The target is an FeS cluster biogenesis domain-containing protein from Bacillaceae.

Target sequence: MTFSITSAAANLYKDIELGAKEGLRFFVKYAGSGDSGGFSLGVTPAVPDENDYIQEVEGLRFFVKSEESWFAEDMKLDYDEKTDYFSCQIPGLA

Starting nanobody, numbered sequentially like the target: EVQLVESGGGVVQPGGSLRLSCAASGFSFRLYAMSWVRQAPGKGPEWVSSILAVIGETLYADSVKGRFTISRDNSKNTLYLQMNSLRPEDTALYYCAKESLSRSGIYDYSSQGTLVTVSS

Here is the predicted structure of the unmutated complex.
Amino acid sequence: MTFSITSAAANLYKDIELGAKEGLRFFVKYAGSGDSGGFSLGVTPAVPDENDYIQEVEGLRFFVKSEESWFAEDMKLDYDEKTDYFSCQIPGLA
Amino acid sequence: EVQLVESGGGVVQPGGSLRLSCAASGFSFRLYAMSWVRQAPGKGPEWVSSILAVIGETLYADSVKGRFTISRDNSKNTLYLQMNSLRPEDTALYYCAKESLSRSGIYDYSSQGTLVTVSS
């Protein structure tokens, strides 16, 4: 199971205050309801467990829970400085 | 300190248009999903529209689809709502809200609101 986040994207999350043991958890965020619903990538402070998948980028621990890894296989998160937006590929949710 | 300051409300006739703005400060605006919520006199809050942070998807309540457009400018820390084809039932106090990083629909800050009145 692999996922990646670029330094450009990771640097933006340095503005989030984290406790000494906290990383940044990726998860699937369902938005809306019924026909108006959609998928979002969520990122939230949390403490990783020993079985979680962790990537350390720019001094931050980005992780996916072991039981939720299905969505994050080959996921890539980047930041496009020209548009000032994230660029995200999540093959597991295609 | 987090601040959300909205503007652009007013009185318009049915079929008219208004553009609301919400200027954000005190947090890293581009990391957070943002929403517009309205409250008509004597009624509870009604979710209107959201724009997501990472994926950038826009979502609308059925009552406003095709008439309202949400957008954001991360370089200006500003959220917008373009309201077209306005109807009397769109009359409400409109405010913007910052979602928490955790679950959708959990707001940790909201603006004071700007009044939109649609009447002939």
């Amino acid at each position: 199971m692999t996922f990646s986040i670029t330094s450009a994207a990771a640097n933006l999350y340095k503005d989030i205050e984290l406790g000494a043991k906290e990383g940044l958890r990726f998860f699937v965020k369902y938005a809306g309801s019924g026909d108006s619903g959609g998928f979002s990538l969520g990122v939230t402070p949390a403490v990783p467990d020993e079985n979680d998948y962790i990537q350390e980028v720019e001094g931050l621990r980005f992780f996916v829970k072991s039981e939720e890894s299905w969505f994050a296989e080959d996921m890539k998160l980047d930041y496009d400085e020209k548009t000032d937006y994230f660029s995200c590929q999540i093959p597991g949710l295609a | 300190e987090v601040q959300l300051v909205e503007s652009g409300g007013g009185v318009v006739q049915p079929g008219g248009s208004l553009r609301l703005s919400c200027a954000a400060s005190g947090f890293s605006f581009r990391l957070y999903a943002m929403s517009w919520v309205r409250q008509a006199p004597g009624k509870g809050p009604e979710w209107v529209s959201s724009i997501l942070a990472v994926i950038g998807e826009t979502l609308y309540a059925d009552s406003v689809k095709g008439r309202f457009t949400i957008s954001r400018d991360n370089s200006k820390n500003t959220l917008y709502l373009q309201m077209n084809s306005l109807r009397p039932e769109d009359t409400a106090l409109y405010y913007c809200a910052k979602e928490s990083l955790s679950r959708s629909g959990i707001y940790d800050y909201s603006s004071q609101g700007t009044l939109v009145t649609v009447s002939s």

All structures and binding effects here are computed, not measured, and may be mistaken.

The first variant puts aspartate in place of Leu101 and glycine in place of Ser104 in the binder. Leu101 rests against the target's Ile16 and Thr44, while Ser104 only grazes its Lys29, Tyr30 and Ala31. Think of this pair as a severe downgrade to predicted binding. The variant cannot be placed reliably on the target, and the starting design stays. A charge beside Ile16 and a more flexible loop could both contribute.

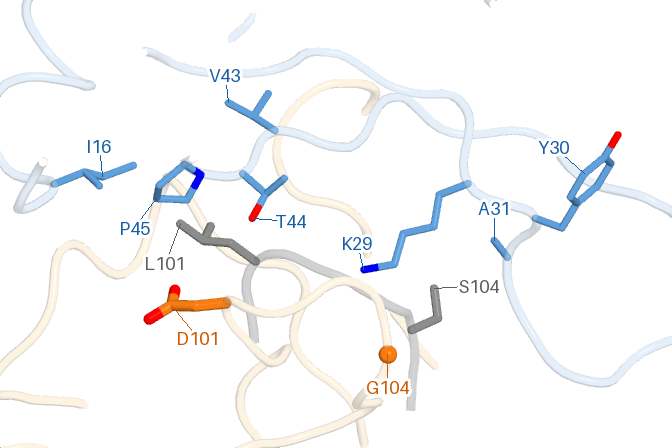
Aspartate in place of Leu101 and glycine in place of Ser104 near target Ile16, Lys29 and Thr44, with old side chains gray, new ones orange and target residues blue. Only one of the repeated predictions is pictured each time, with dashes for its possible hydrogen bonds; the discussion ignores those that don't recur across predictions.

The next variant has asparagine in place of Arg30 and glutamate in place of Tyr32. Arg30 lies against the target's Leu12 and Tyr79 and forms a salt bridge with its Asp84; Tyr32 just brushes target Ile16. The predicted effect on binding is strongly unfavorable, and neither mutation is kept. No dependable binding position emerges. Asparagine lacks arginine's reach and charge, a plausible cost, although the glutamate may share the blame.

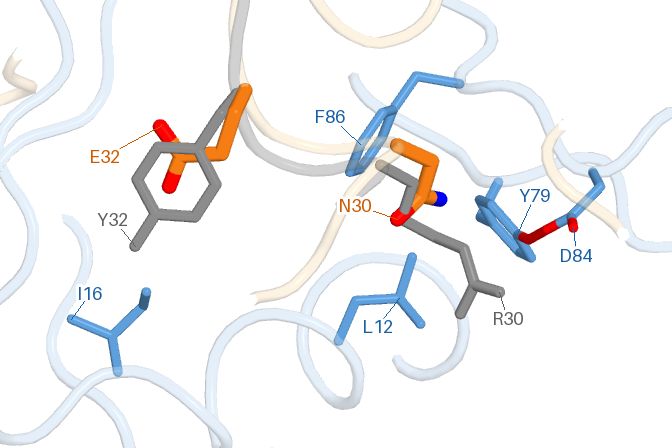
Asparagine in place of Arg30 and glutamate in place of Tyr32, overlaid on the earlier design's pose near target Leu12, Ile16, Tyr79 and Asp84.

Leucine in place of Glu99 changes a binder residue that forms a salt bridge with the target's Lys29. According to the prediction, this variant binds far worse than the starting design, and it is set aside. Its placement on the target is uncertain. Leucine is similar in bulk to glutamate but cannot pair with a lysine, which suggests that the charge matters here.

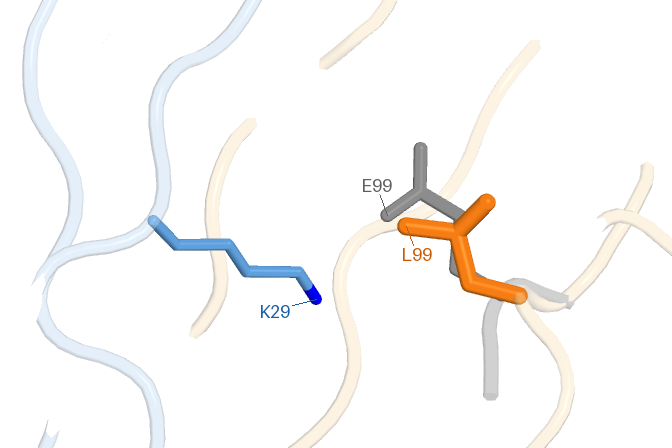
Leucine in place of Glu99, overlaid on the earlier design's pose beside target Lys29.

Aspartate in place of Leu101 now appears alone, replacing the side chain that meets the target's Ile16 and Thr44. With this mutation, the binder is expected to bind much less readily, and the leucine stays. No trustworthy complex is obtained, so the aspartate is damaging even without glycine at position 104. A short, charged group is probably a poor substitute for leucine against a largely nonpolar patch.

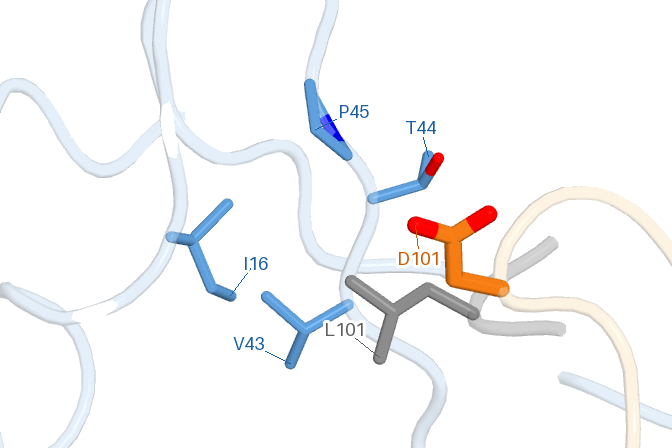
Aspartate in place of Leu101, with target Ile16, Val43, Thr44 and Pro45.

Another variant combines tyrosine in place of Ile55 with lysine in place of Ser104. Ile55 sits against the target's Ser40 and Leu41, and Ser104 skims target residues 29 to 31. Think of the combination as a major predicted downgrade; it is not carried forward. The binding geometry is unresolved. The ring may be too bulky, or the new lysine may repel target Lys29, but the two effects cannot be separated.

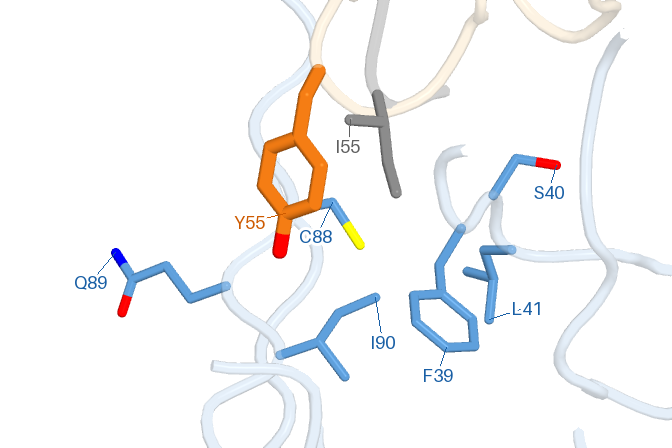
Tyrosine in place of Ile55, with target Ser40, Leu41, Cys88 and Ile90.

Lysine in place of Ser100 alters a residue whose backbone hydrogen-bonds to the target's Lys29. The computed effect on binding is negligible, so the starting design remains the best so far. The new lysine makes only glancing contact with Lys29, and binder Ile55 loses its packing against target Leu41. Position 100 seems to depend little on its side chain, and the backbone bond appears dispensable.

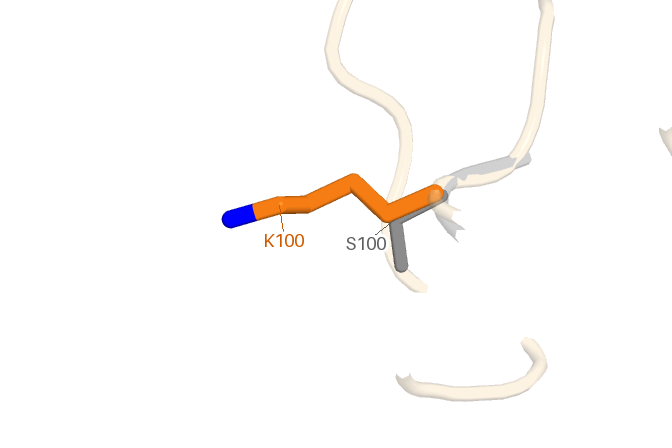
Lysine in place of Ser100, with no target residue near enough to be drawn.

Tyrosine in place of Arg30 comes together with glycine in place of Arg103. Arg30 engages the target's Leu12, Tyr79 and Asp84, whereas Arg103 scarcely reaches its Lys29. According to the prediction, the variant binds far worse than the best design so far, and both arginines stay. There is no reliable complex to inspect. Loss of the salt bridge to Asp84 is a likely cause, though glycine could also loosen its own loop.

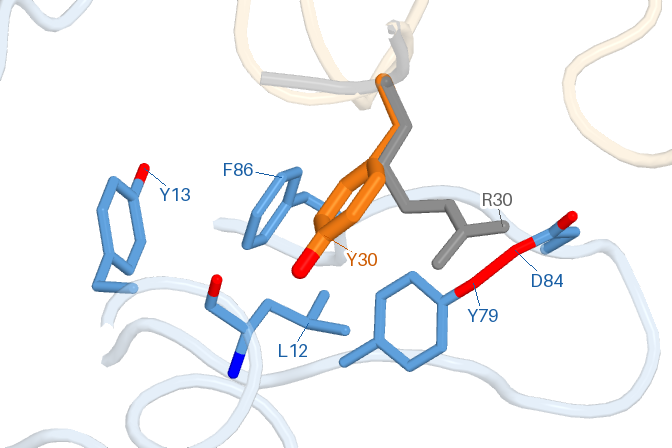
Tyrosine in place of Arg30, overlaid on the earlier design's pose near target Leu12, Tyr79 and Asp84.

Serine in place of Glu57 is paired with aspartate in place of Leu101. Glu57 lies at the fringe of the target's Gly38 and Phe39, while Leu101 contacts its Ile16 and Thr44. So altered, the binder is predicted to bind far less readily, and the pair is dropped. It finds no convincing position on the target. The aspartate does comparable harm alone, so little can be learned about the serine.

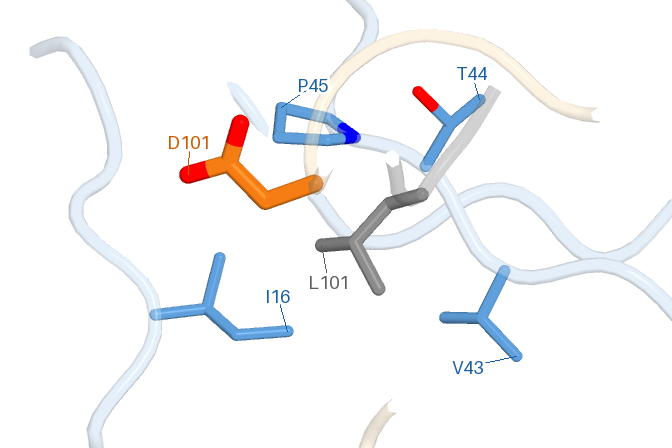
Aspartate in place of Leu101, beside target Ile16, Thr44 and Pro45.

The following variant carries glutamine in place of Leu52 and leucine in place of Ser102. Leu52 nestles against the target's Ala31 and Ser40, and Ser102 lightly touches its Phe27 and Thr44. Think of these mutations as neutral for predicted binding; neither is adopted. Each new residue reproduces the contacts of the old one, suggesting that position 52 does not require a hydrophobic side chain.

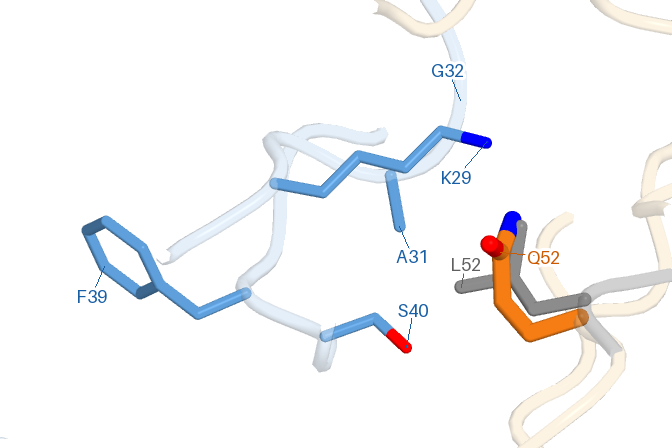
Glutamine in place of Leu52, with target Lys29, Ala31 and Ser40.

Tyrosine in place of Arg30 is next joined by tyrosine in place of Leu59. The arginine spans the target's Leu12, Tyr79 and Asp84, and the leucine leans on its Ala31. For binding, the prediction is strongly unfavorable, and the starting design stands. No well-defined complex results. All three variants lacking Arg30 fare badly, which points to a need for its long, positive side chain, although none changes it alone.

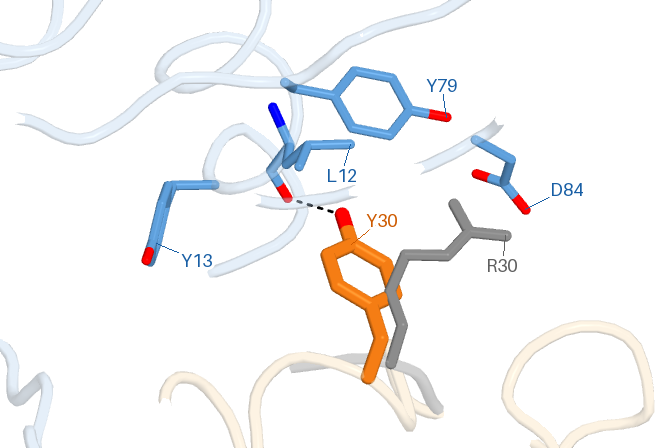
Tyrosine in place of Arg30, with target Leu12, Tyr13, Tyr79 and Asp84.

Glutamate in place of Leu52 puts an acid where the binder meets the target's Ala31 and Ser40. According to the prediction, this variant binds better than the starting design, and it becomes the best design so far. Glu52 keeps the Ser40 contact and trades packing against Ala31 for a salt bridge with target Lys29. Binder Ser75 also gains packing against target Asp84, as does binder Leu101 against target Pro45. Since the similarly shaped glutamine brings no gain in its double variant, the negative charge is the likely benefit.

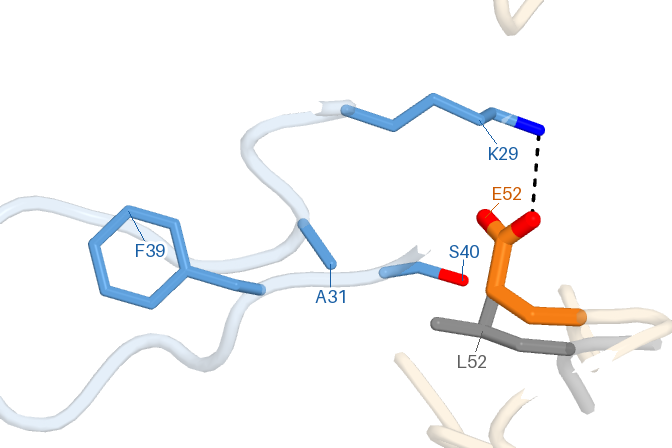
Glutamate in place of Leu52, with target Lys29, Ala31, Phe39 and Ser40.

With Glu52 retained, a variant adds isoleucine in place of Val54 and tyrosine in place of Ser102. Val54 sits among the target's Leu41, Phe86 and Cys88, while Ser102 hardly meets its Phe27 and Thr44. The binder is now expected to bind more readily, and both mutations are carried forward. Ile54 keeps the same three partners, Tyr102 lies against target Pro45, and Glu52 adds packing against target Lys29. An extra carbon may fill the hydrophobic site more fully, and aromatic rings often pair well with proline, but neither mutation can be credited separately.

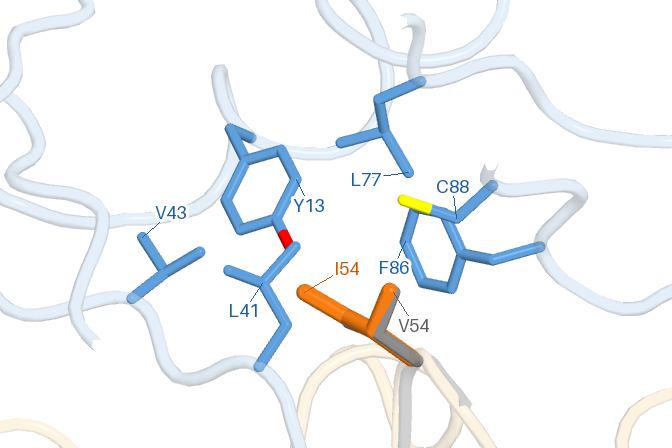
Isoleucine in place of Val54, with target Leu41, Val43, Phe86 and Cys88.

Glutamate in place of Ile55 replaces a side chain that now touches the target's Ser40, Leu41 and Ile90. The modelled effect on binding is unfavorable, so isoleucine stays. Glu55 lies against target Ser87 and hydrogen-bonds to Tyr85 and the backbones of Phe86 and Cys88. Binder Ile54 and Ser104 gain packing, but Leu31 and Glu57 lose some, and Arg30 loses a hydrogen bond to target Tyr79. The new polar bonds probably fail to repay the lost nonpolar contacts and the cost of stripping water from a carboxylate.

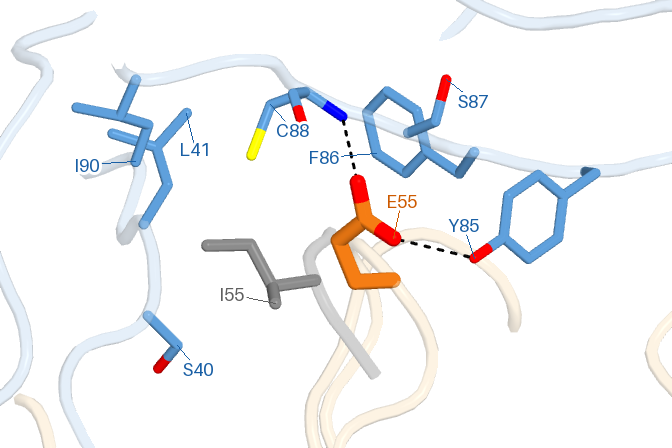
Glutamate in place of Ile55, with target Leu41, Tyr85, Phe86, Ser87 and Cys88.

Tyrosine in place of Glu57 changes a residue that, in the best design so far, rests on the target's Ala31. According to the prediction, the variant binds about as well as that design, and it is not taken up. The tyrosine keeps Ala31 and also reaches target Gly38 and Ser40. The contacts do not explain why the wider footprint brings no gain.

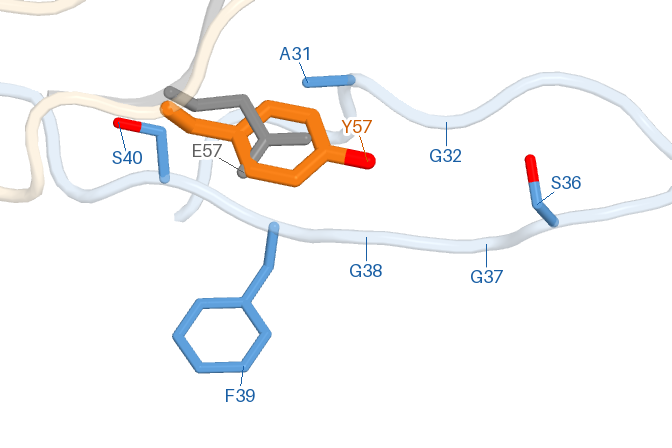
Tyrosine in place of Glu57, with target Ala31, Gly38 and Ser40.

Phenylalanine in place of Leu31 alters the residue surrounded by the target's Leu12, Tyr13, Ile16 and Phe86. Carrying this mutation, the binder is predicted to bind much less readily, and leucine is retained. The ring touches the same residues, and binder Ile54 gains contact with target Val43. However, binder Ser28 loses its hydrogen bond to target Asp15, and Arg30 loses both its packing and its hydrogen bond with target Tyr79. The larger, stiffer side chain apparently pushes its neighbors away from their partners.

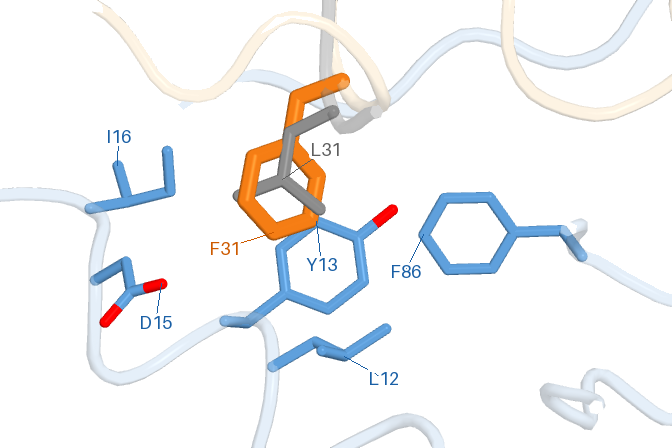
Phenylalanine in place of Leu31, with target Leu12, Tyr13, Asp15, Ile16 and Phe86.

Proline in place of Ser104 changes a residue in only marginal contact with the target's Phe27 and Lys29. Think of this mutation as an upgrade to predicted binding, and one that is kept. Pro104 fits against target Phe27 and Thr44, while binder Tyr102 gains packing and a hydrogen bond with target Glu22. Proline offers a compact nonpolar ring and restricts the backbone, which may hold the loop in a shape that suits this surface.

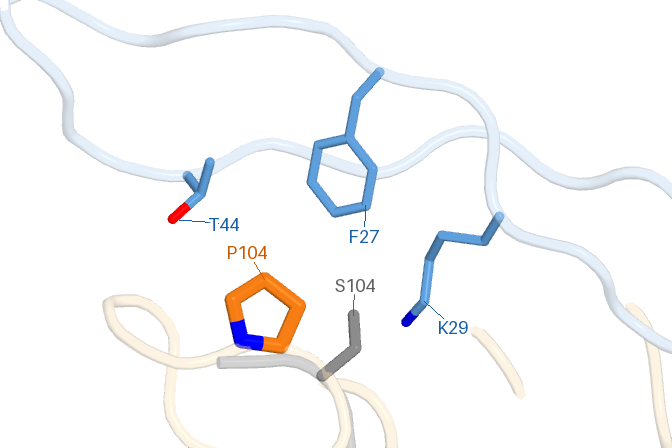
Proline in place of Ser104, with target Phe27, Lys29 and Thr44.

The best design overall carries Glu52, Ile54, Tyr102 and Pro104. It is predicted to bind far better than the starting design, and its interface is modelled with confidence.

Its sequence is: EVQLVESGGGVVQPGGSLRLSCAASGFSFRLYAMSWVRQAPGKGPEWVSSIEAIIGETLYADSVKGRFTISRDNSKNTLYLQMNSLRPEDTALYYCAKESLYRPGIYDYSSQGTLVTVSS

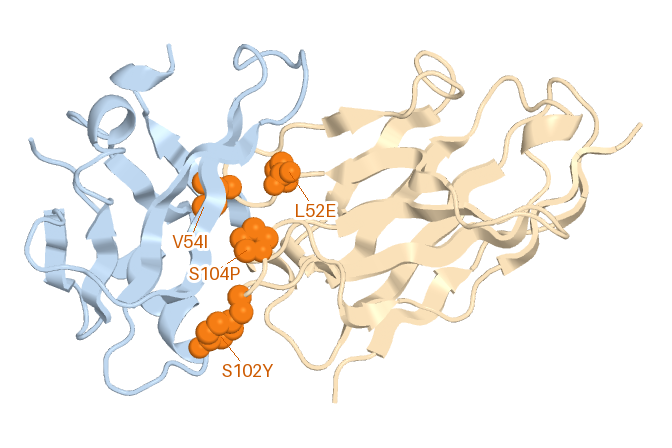
The whole final complex, with the target pale blue, the binder pale orange and the side chains that differ from the start shown as orange spheres.

Against this target, the predictions favor closely fitted aliphatic side chains supported by specific charge pairs. The binder's nonpolar anchors are leucine at 31, against target Leu12, Tyr13, Ile16 and Phe86; isoleucines at 54 and 55, around target Leu41; and leucine at 101, against target Ile16 and Pro45. Glutamates at 52 and 99 both pair with target Lys29. Arginine at 30 links target Asp84 and Tyr79, though its importance is inferred from double mutations. Proline is favored at 104, and tyrosine at 102 is favored in company with Ile54. Binder Ser28 adds a hydrogen bond to target Asp15, as do Asn74 and Ser75 to target Asp84.

The predictions argue against an acid at binder position 55 or 101, phenylalanine at 31, and removal of the charge at 99 or, probably, at 30. Positions 57 and 100 accept the single substitutions tried without benefit. Additional contacts alone do not improve computed binding: the favored mutations suit the local chemistry of the target while leaving the established anchors in place.